Designing a nanobody against a DUF503 domain-containing protein

Target, a DUF503 domain-containing protein from an unclassified Fusibacter: MEEDLMTIAVMTVILYTPMCHDLKCKRRIVKSTKDKLSGHFNVSVAECDYHEDYHRALIGIAMIGSDARYLEAKIQTVINFLEKTVTVDFDIVEQTIEKW

Starting nanobody, with residues numbered sequentially: QVQLQESGGGLVQPGGSLRLSCAASGDGLNLRPVGWYRQAPGHQRELVAVKFTSGSTYYTESVKGRFTISRDNARKMVYLQMNSLKPEDTAVYYCNADVIKPRGGHRYLEQYWGQGTQVTVSS

A model of the two together, with the target as the first chain:
């Protein structure tokens, strides 16, 4: 049996910023969230949608590993981190782990 | 698809009350945050109230203490109780909800809006 050499975890998170009255306010919150994620985890992070909406932003988070169980645990660790550090409401829209 | 239909608007004197209702219908109703926006003539649509899946709420400052958002998940209804109404509250009020939908093996959020209900506060 062939074993996969690479496993990829992807998750998307919607941040809600109802207190914002302009894009500058929302983008400050998005940047803070991205910086916290990148500073605490070895992940790639980007704002992926709703760029012109100052009440929400979709954040994409990706990571690579060799073990799906390790990545499942790491995804949960990222979720727990967001729950403790992000000051706005958010939802997880998608989380997937794929072998490549 | 999801449809949202508002009702309960009308004409009321300052200090009065109205209760807006929003009926949600459609396939796979997994409503994330639900909320109310309003738009007065010549102004941009503004957020009024949101109720999140966590149960937390947000109200814009000008309506705090006067408006209450609630939802009845069994009936697929969203409500806005508006008390101590002021002329500045005059606007078309829109129900809004986000829904998570699958598309091509991925998931995304889709926003839905009602048609609006007019609220007029005048002597």
């Amino acid at each position: 049996m062939e074993e996969d050499l690479m496993t990829i975890a992807v998750m998307t998170v919607i941040l809600y910023t109802p207190m914002c009255h302009d894009l500058k306010c929302k983008r400050r919150i998005v940047k803070s969230t991205k910086d916290k994620l990148s500073g605490h985890f070895n992940v790639s992070v980007a704002e992926c949608d709703y760029h012109e909406d100052y009440h929400r932003a979709l954040i994409g988070i990706a990571m690579i590993g060799s073990d799906a169980r390790y990545l499942e645990a790491k995804i949960q660790t990222v979720i727990n981190f967001l729950e403790k550090t992000v000051t706005v409401d958010f939802d997880i829209v998608e989380q997937t782990i794929e072998k490549w | 698809q999801v449809q949202l239909q508002e009702s309960g608007g009308g004409l009321v004197q300052p200090g009065g009350s109205l209760r807006l209702s929003c009926a949600a219908s459609g396939d796979g109703l997994n409503l994330r945050p639900v909320g109310w926006y309003r738009q007065a003539p010549g102004h941009q649509r503004e957020l009024v109230a949101v109720k999140f899946t966590s149960g937390s709420t947000y109200y814009t400052e000008s309506v705090k203490g006067r408006f209450t958002i609630s939802r009845d998940n069994a009936r697929k209804m969203v409500y806005l109780q508006m008390n101590s109404l002021k002329p500045e509250d005059t606007a078309v009020y829109y129900c809004n909800a986000d829904v998570i939908k699958p598309r091509g093996g991925h998931r995304y959020l889709e926003q839905y809006w009602g048609q609006g209900t007019q609220v007029t506060v005048s002597s």

All structures and binding outcomes here are computed predictions, not measurements.

1. Problem: Binder R107, in CDR3, packs against target E94 and hydrogen-bonds to it through the backbone. What does R107N do? Solution: Predicted binding is unchanged, so the starting design remains the running best. Asparagine keeps those contacts and adds packing and a hydrogen bond with target V93, perhaps offsetting the lost positive charge.

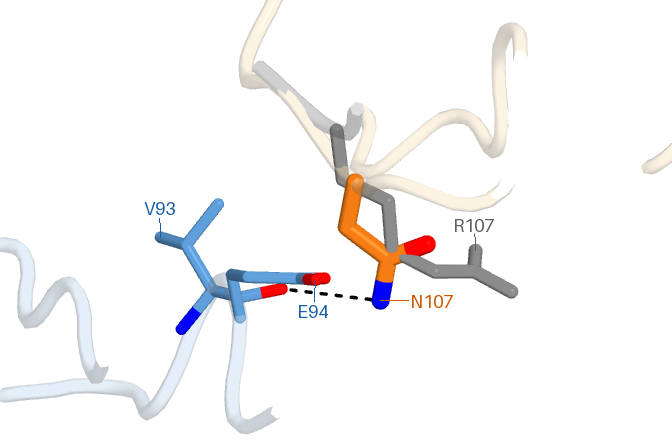
R107N beside target V93 and E94, with the old side chain gray, the new one orange and target residues blue. In every panel, a dashed line is a polar contact in that particular model; a bond that most other predictions lack is treated as absent in the text.

2. Problem: CDR3 residue L109 packs against target I14, Y50 and V93, with a backbone hydrogen bond to Y50. How does L109M fare? Solution: Predicted binding stays about level, and the substitution is dropped. Methionine loses the Y50 packing but keeps the rest, suggesting some tolerance among hydrophobic side chains.

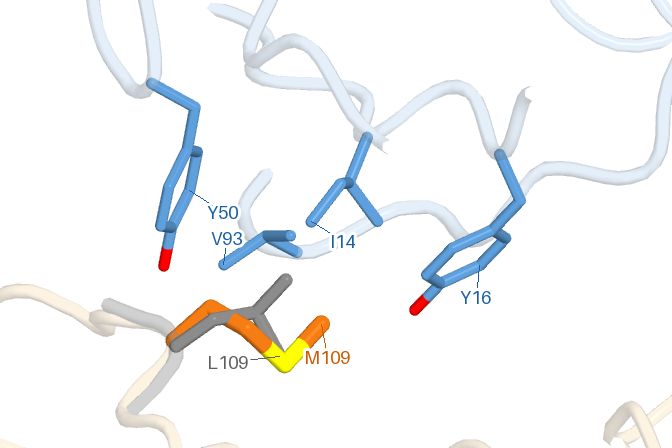
L109M with target I14, Y16, Y50 and V93.

3. Problem: P33, in CDR1, rests against target Y16. What follows from P33I? Solution: It is predicted to weaken binding and is dropped. Isoleucine still touches Y16, but binder D98 loses its hydrogen bond to that tyrosine. A branched side chain may crowd this spot.

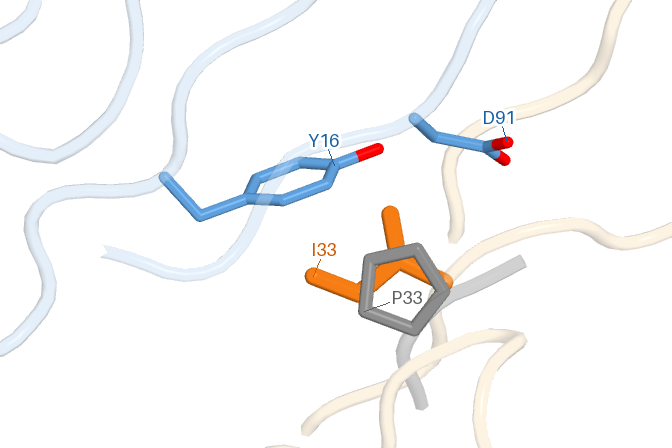
P33I with target Y16 and D91.

4. Problem: In CDR3, R107 contacts target E94, L109 lies against target I14, Y50 and V93, and E110 grazes target Y50. What about R107N+L109I+E110R? Solution: Predicted binding is improved, making this the running best. N107 again engages V93, I109 keeps leucine's contacts, and R110 remains peripheral. Binder Y37 gains a hydrogen bond to target H55, while the D98 bond to target Y16 disappears. R107N was neutral alone, so the gain probably involves the other substitutions or the combination.

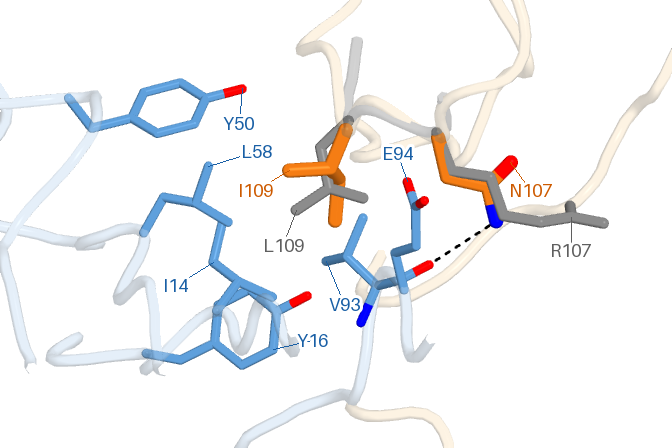
L109I and R107N with target I14, Y50, V93 and E94.

5. Problem: F52, in CDR2, packs against target Y16, P18 and D89, while I109 covers target I14, Y50 and V93. How does F52L+I109L compare? Solution: The pair is predicted to weaken binding and is discarded. L109 makes the same contacts, but L52 misses P18, and binder R32 loses a salt bridge to target D91. Leucine may fill the ring's space poorly, though neither substitution is isolated.

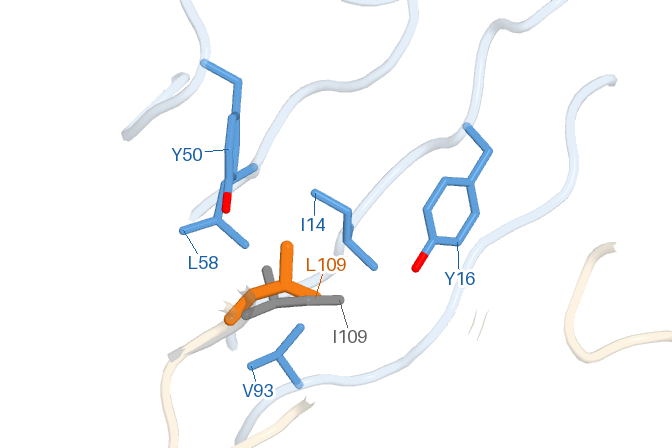
I109L with target I14, Y50 and V93.

6. Problem: In CDR1, R32 forms a salt bridge with target D91, and P33 touches target Y16. What does R32G+P33A do? Solution: This candidate is predicted to strengthen binding and becomes the running best. The salt bridge goes, but A33 still touches Y16, binder T53 packs against D91, and binder D98 packs against and hydrogen-bonds to Y16. Smaller residues may let their neighbors settle closer.

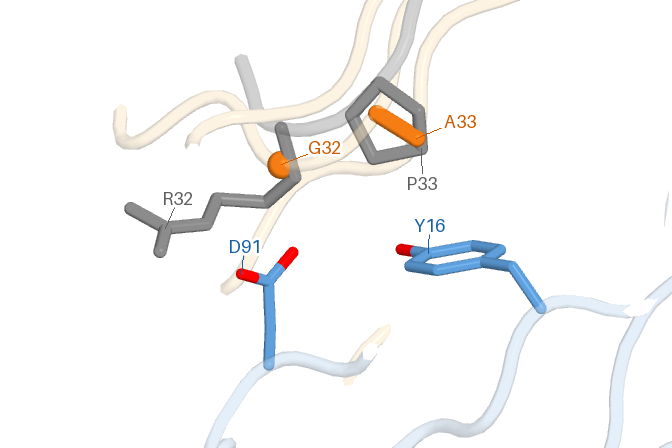
P33A and R32G with target Y16 and D91.

7. Problem: S54, in CDR2, hydrogen-bonds to target D89, and N107 engages target V93 and E94. What comes of S54R+N107Y? Solution: Predicted binding is reduced, and the running best stands. R54 leaves D89 for a salt bridge with target E83 and packing on target F90, while Y107 loses V93. The new contacts apparently fail to replace those of the smaller polar residues.

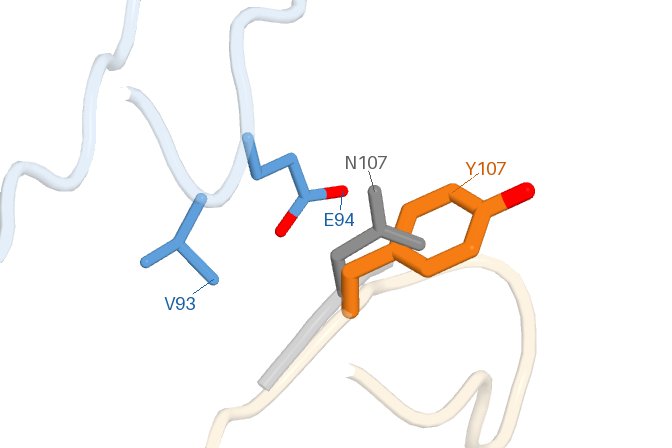
N107Y with target V93 and E94.

8. Problem: CDR2 serines S54 and S56 hydrogen-bond to target D89, and R110 brushes target Y50. What about S54G+S56G+R110L? Solution: Predicted binding is sharply reduced, and the candidate is discarded. No reliable bound arrangement emerges, so its contacts are unknown. Removing the hydroxyls that meet D89 is a plausible cause, although loop flexibility or R110L could contribute.

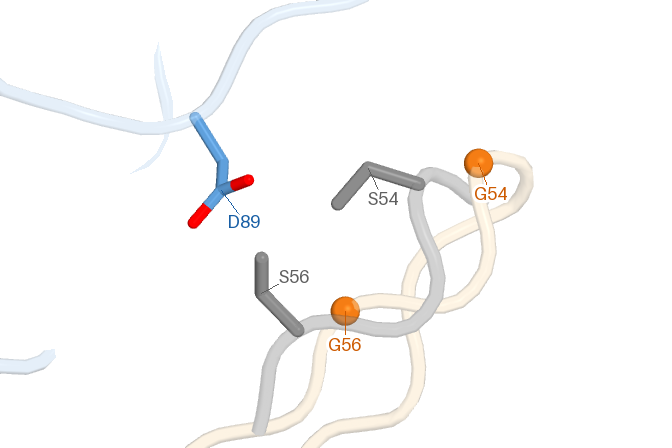
S56G and S54G with target D89.

9. Problem: S54 bonds to target D89, and Y58, also in CDR2, packs against target P18 and M19. D98, in CDR3, contacts target Y16 and forms a salt bridge with target R56. How does S54K+Y58W+D98W fare? Solution: It is predicted to weaken binding and is dropped. K54 turns to target E83, W58 loses M19, and W98 trades polar bonds for packing on target Y16, Y50 and R56. Binder N96 and Q111 also lose hydrogen bonds to R56, suggesting that bulk disrupts this polar cluster.

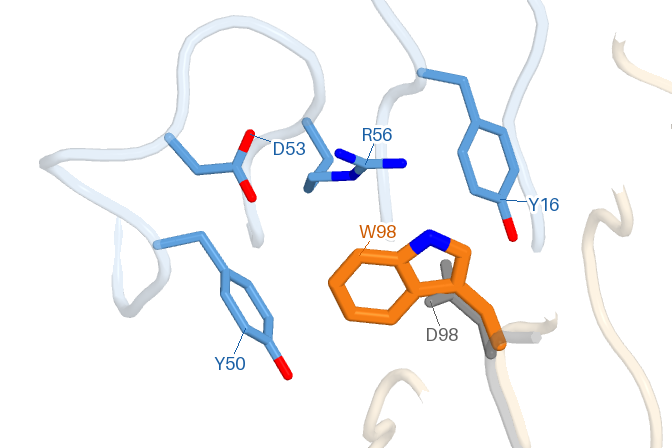
D98W with target Y16, Y50, D53 and R56.

10. Problem: F52 lies against target Y16, P18 and D89, and N96, in CDR3, hydrogen-bonds to target R56. What does F52Y+N96Q do? Solution: Predicted binding is reduced, so neither substitution is kept. Q96 preserves the bond, but Y52 loses P18, and hydrogen bonds to target H55 and D53 vanish elsewhere. Either enlarged side chain could be shifting the fit.

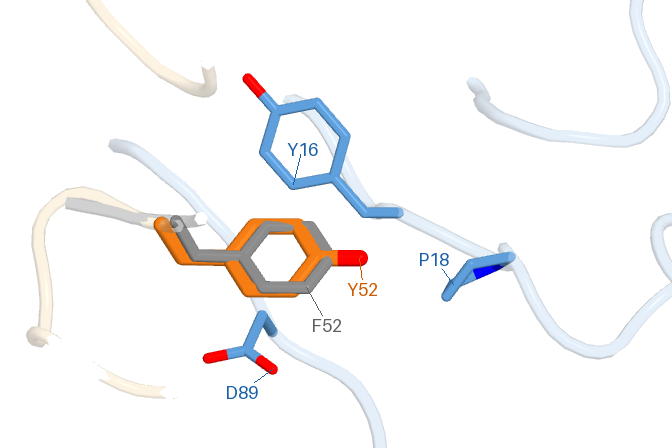
F52Y with target Y16, P18 and D89.

11. Problem: N96 bonds to target R56, while R110 only skims target Y50. What follows from N96G+R110K? Solution: Predicted binding is essentially unchanged, and the running best stays. G96 makes no steady contact, and K110 remains peripheral. The same H55 and D53 bonds vanish as in candidate 10, so they and the N96 bond seem dispensable.

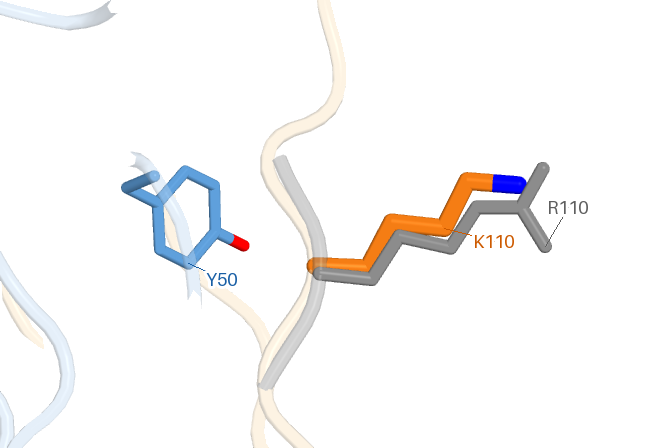
R110K with target Y50.

12. Problem: T57 in CDR2 and K101 in CDR3 have no steady target contacts, whereas N107 engages target V93 and E94. How does T57A+K101L+N107G compare? Solution: The combination is predicted to weaken binding and is discarded. A57 and L101 stay clear of the target, and G107 keeps only the backbone bond to E94. Losing the side chain at 107 is a plausible cause.

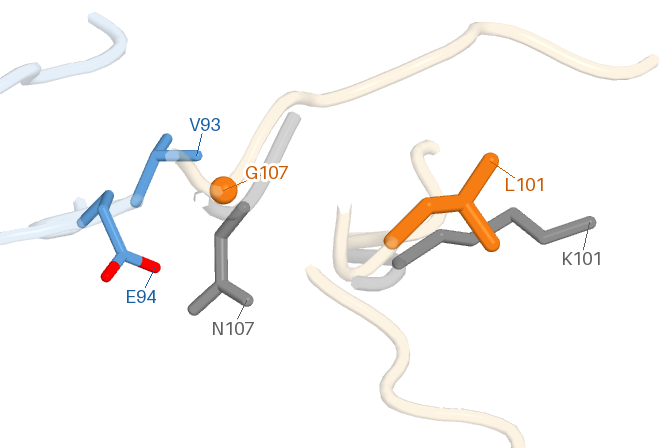
N107G and K101L, with target V93 and E94.

13. Problem: F52 sits against target Y16, P18 and D89. What does F52W do? Solution: Predicted binding falls steeply, and phenylalanine stays. The complex can no longer be modeled with confidence. Alongside the leucine and tyrosine candidates, this suggests a site closely fitted to phenylalanine.

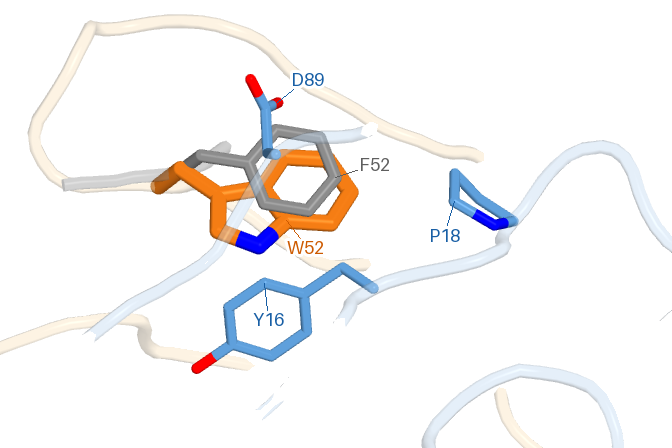
F52W with target Y16, P18 and D89.

14. Problem: K101 makes no lasting contact with the target. What about K101L alone? Solution: Predicted binding is improved, and this becomes the running best. L101 also stays off the target, while binder A33 gains a backbone hydrogen bond to target Y16 and binder D98 loses its own bond there. The contacts do not readily explain the gain. Candidate 12's loss now points toward T57A or N107G.

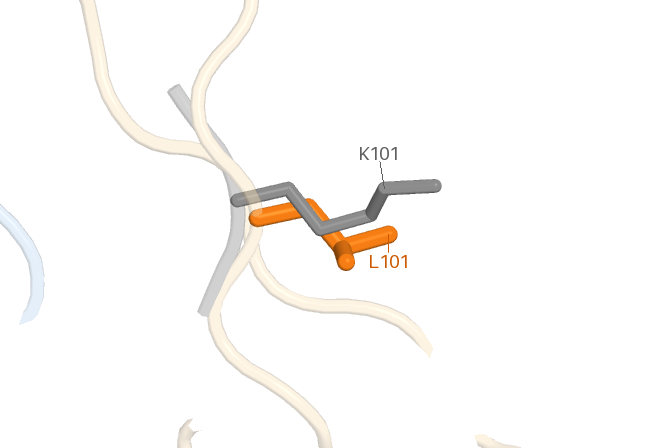
K101L, with no target residue close enough to be drawn.

15. Problem: Y58 packs against target P18 and M19. How does Y58I fare? Solution: It is predicted to weaken binding greatly and is dropped. Isoleucine scarcely reaches P18 and misses M19, and framework residues Y37 and L47 lose target H55. The tyrosine ring probably braces the binder against this target loop.

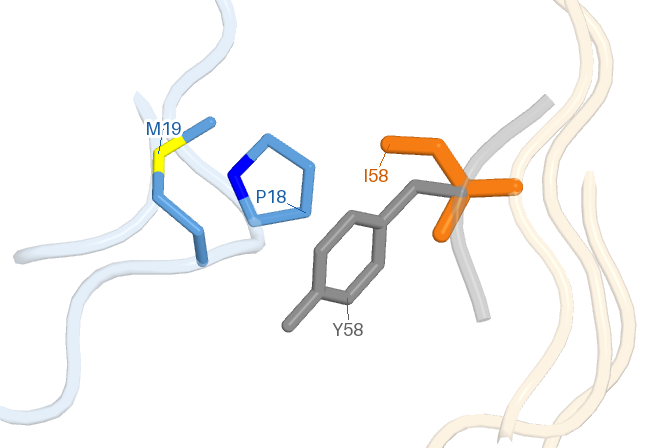
Y58I with target P18 and M19.

16. Problem: G32 grazes target Y16 and D91, T53 in CDR2 packs against and hydrogen-bonds to D91, and R110 brushes target Y50. What comes of G32Y+T53K+R110Y? Solution: Predicted binding is greatly reduced, and the running best stands. Y32 packs against D91, but K53 hardly reaches it despite their opposite charges, and Y110 stays peripheral. Binder A33 loses its bond to Y16, and binder N107 loses target V93. Crowding near D91 may be responsible.

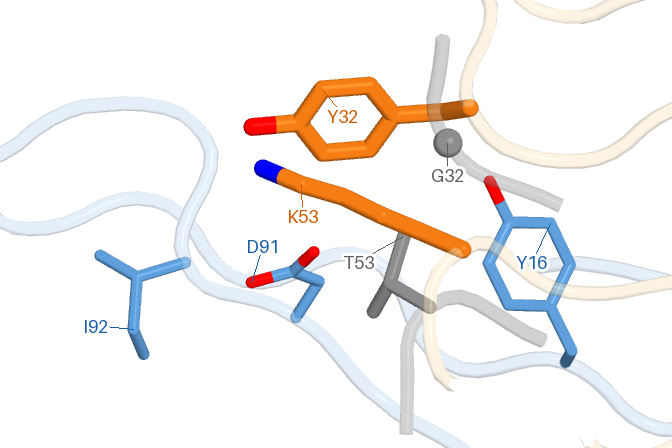
G32Y and T53K with target Y16, D91 and I92.

The best design overall is candidate 14, carrying R32G+P33A+K101L+R107N+L109I+E110R. Its modeled interface is confident, and its predicted binding is far stronger than the starting design's.

Final nanobody: QVQLQESGGGLVQPGGSLRLSCAASGDGLNLGAVGWYRQAPGHQRELVAVKFTSGSTYYTESVKGRFTISRDNARKMVYLQMNSLKPEDTAVYYCNADVILPRGGHNYIRQYWGQGTQVTVSS

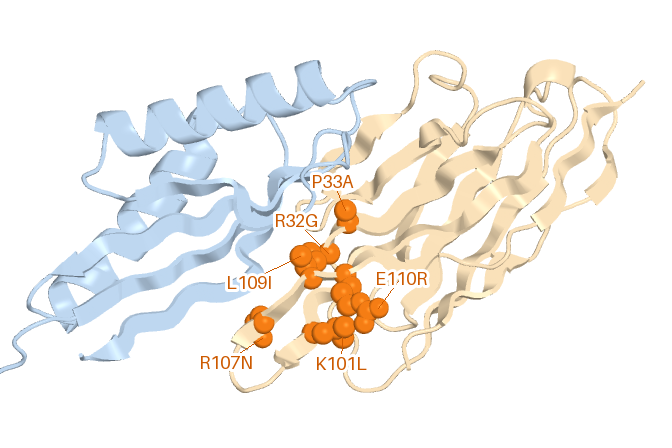
The final complex, with the target pale blue, the binder pale orange and side chains that differ from the start as orange spheres.

For this target, the predictions favor aromatic residues of the right size around target Y16, P18 and M19, with binder F52 and Y58 the best supported. They also favor short hydroxyl side chains, T53 and S54, facing target D91 and D89, with small residues at binder positions 32 and 33.

In CDR3, the favored design sets D98 and Q111 against target R56, hydrophobic I100 and I109 against target V93, and N107 along target V93 and E94. I109 also covers target I14 and Y50, and L101 appears to help indirectly. Framework Y37 and L47 meet target H55.

The predictions argue against tryptophan at binder position 52 and isoleucine at 33 or 58. Less certainly, because they come only in combinations, they disfavor long basic residues at 53 or 54, glycines replacing the CDR2 serines, and bulky rings at 32 or 98.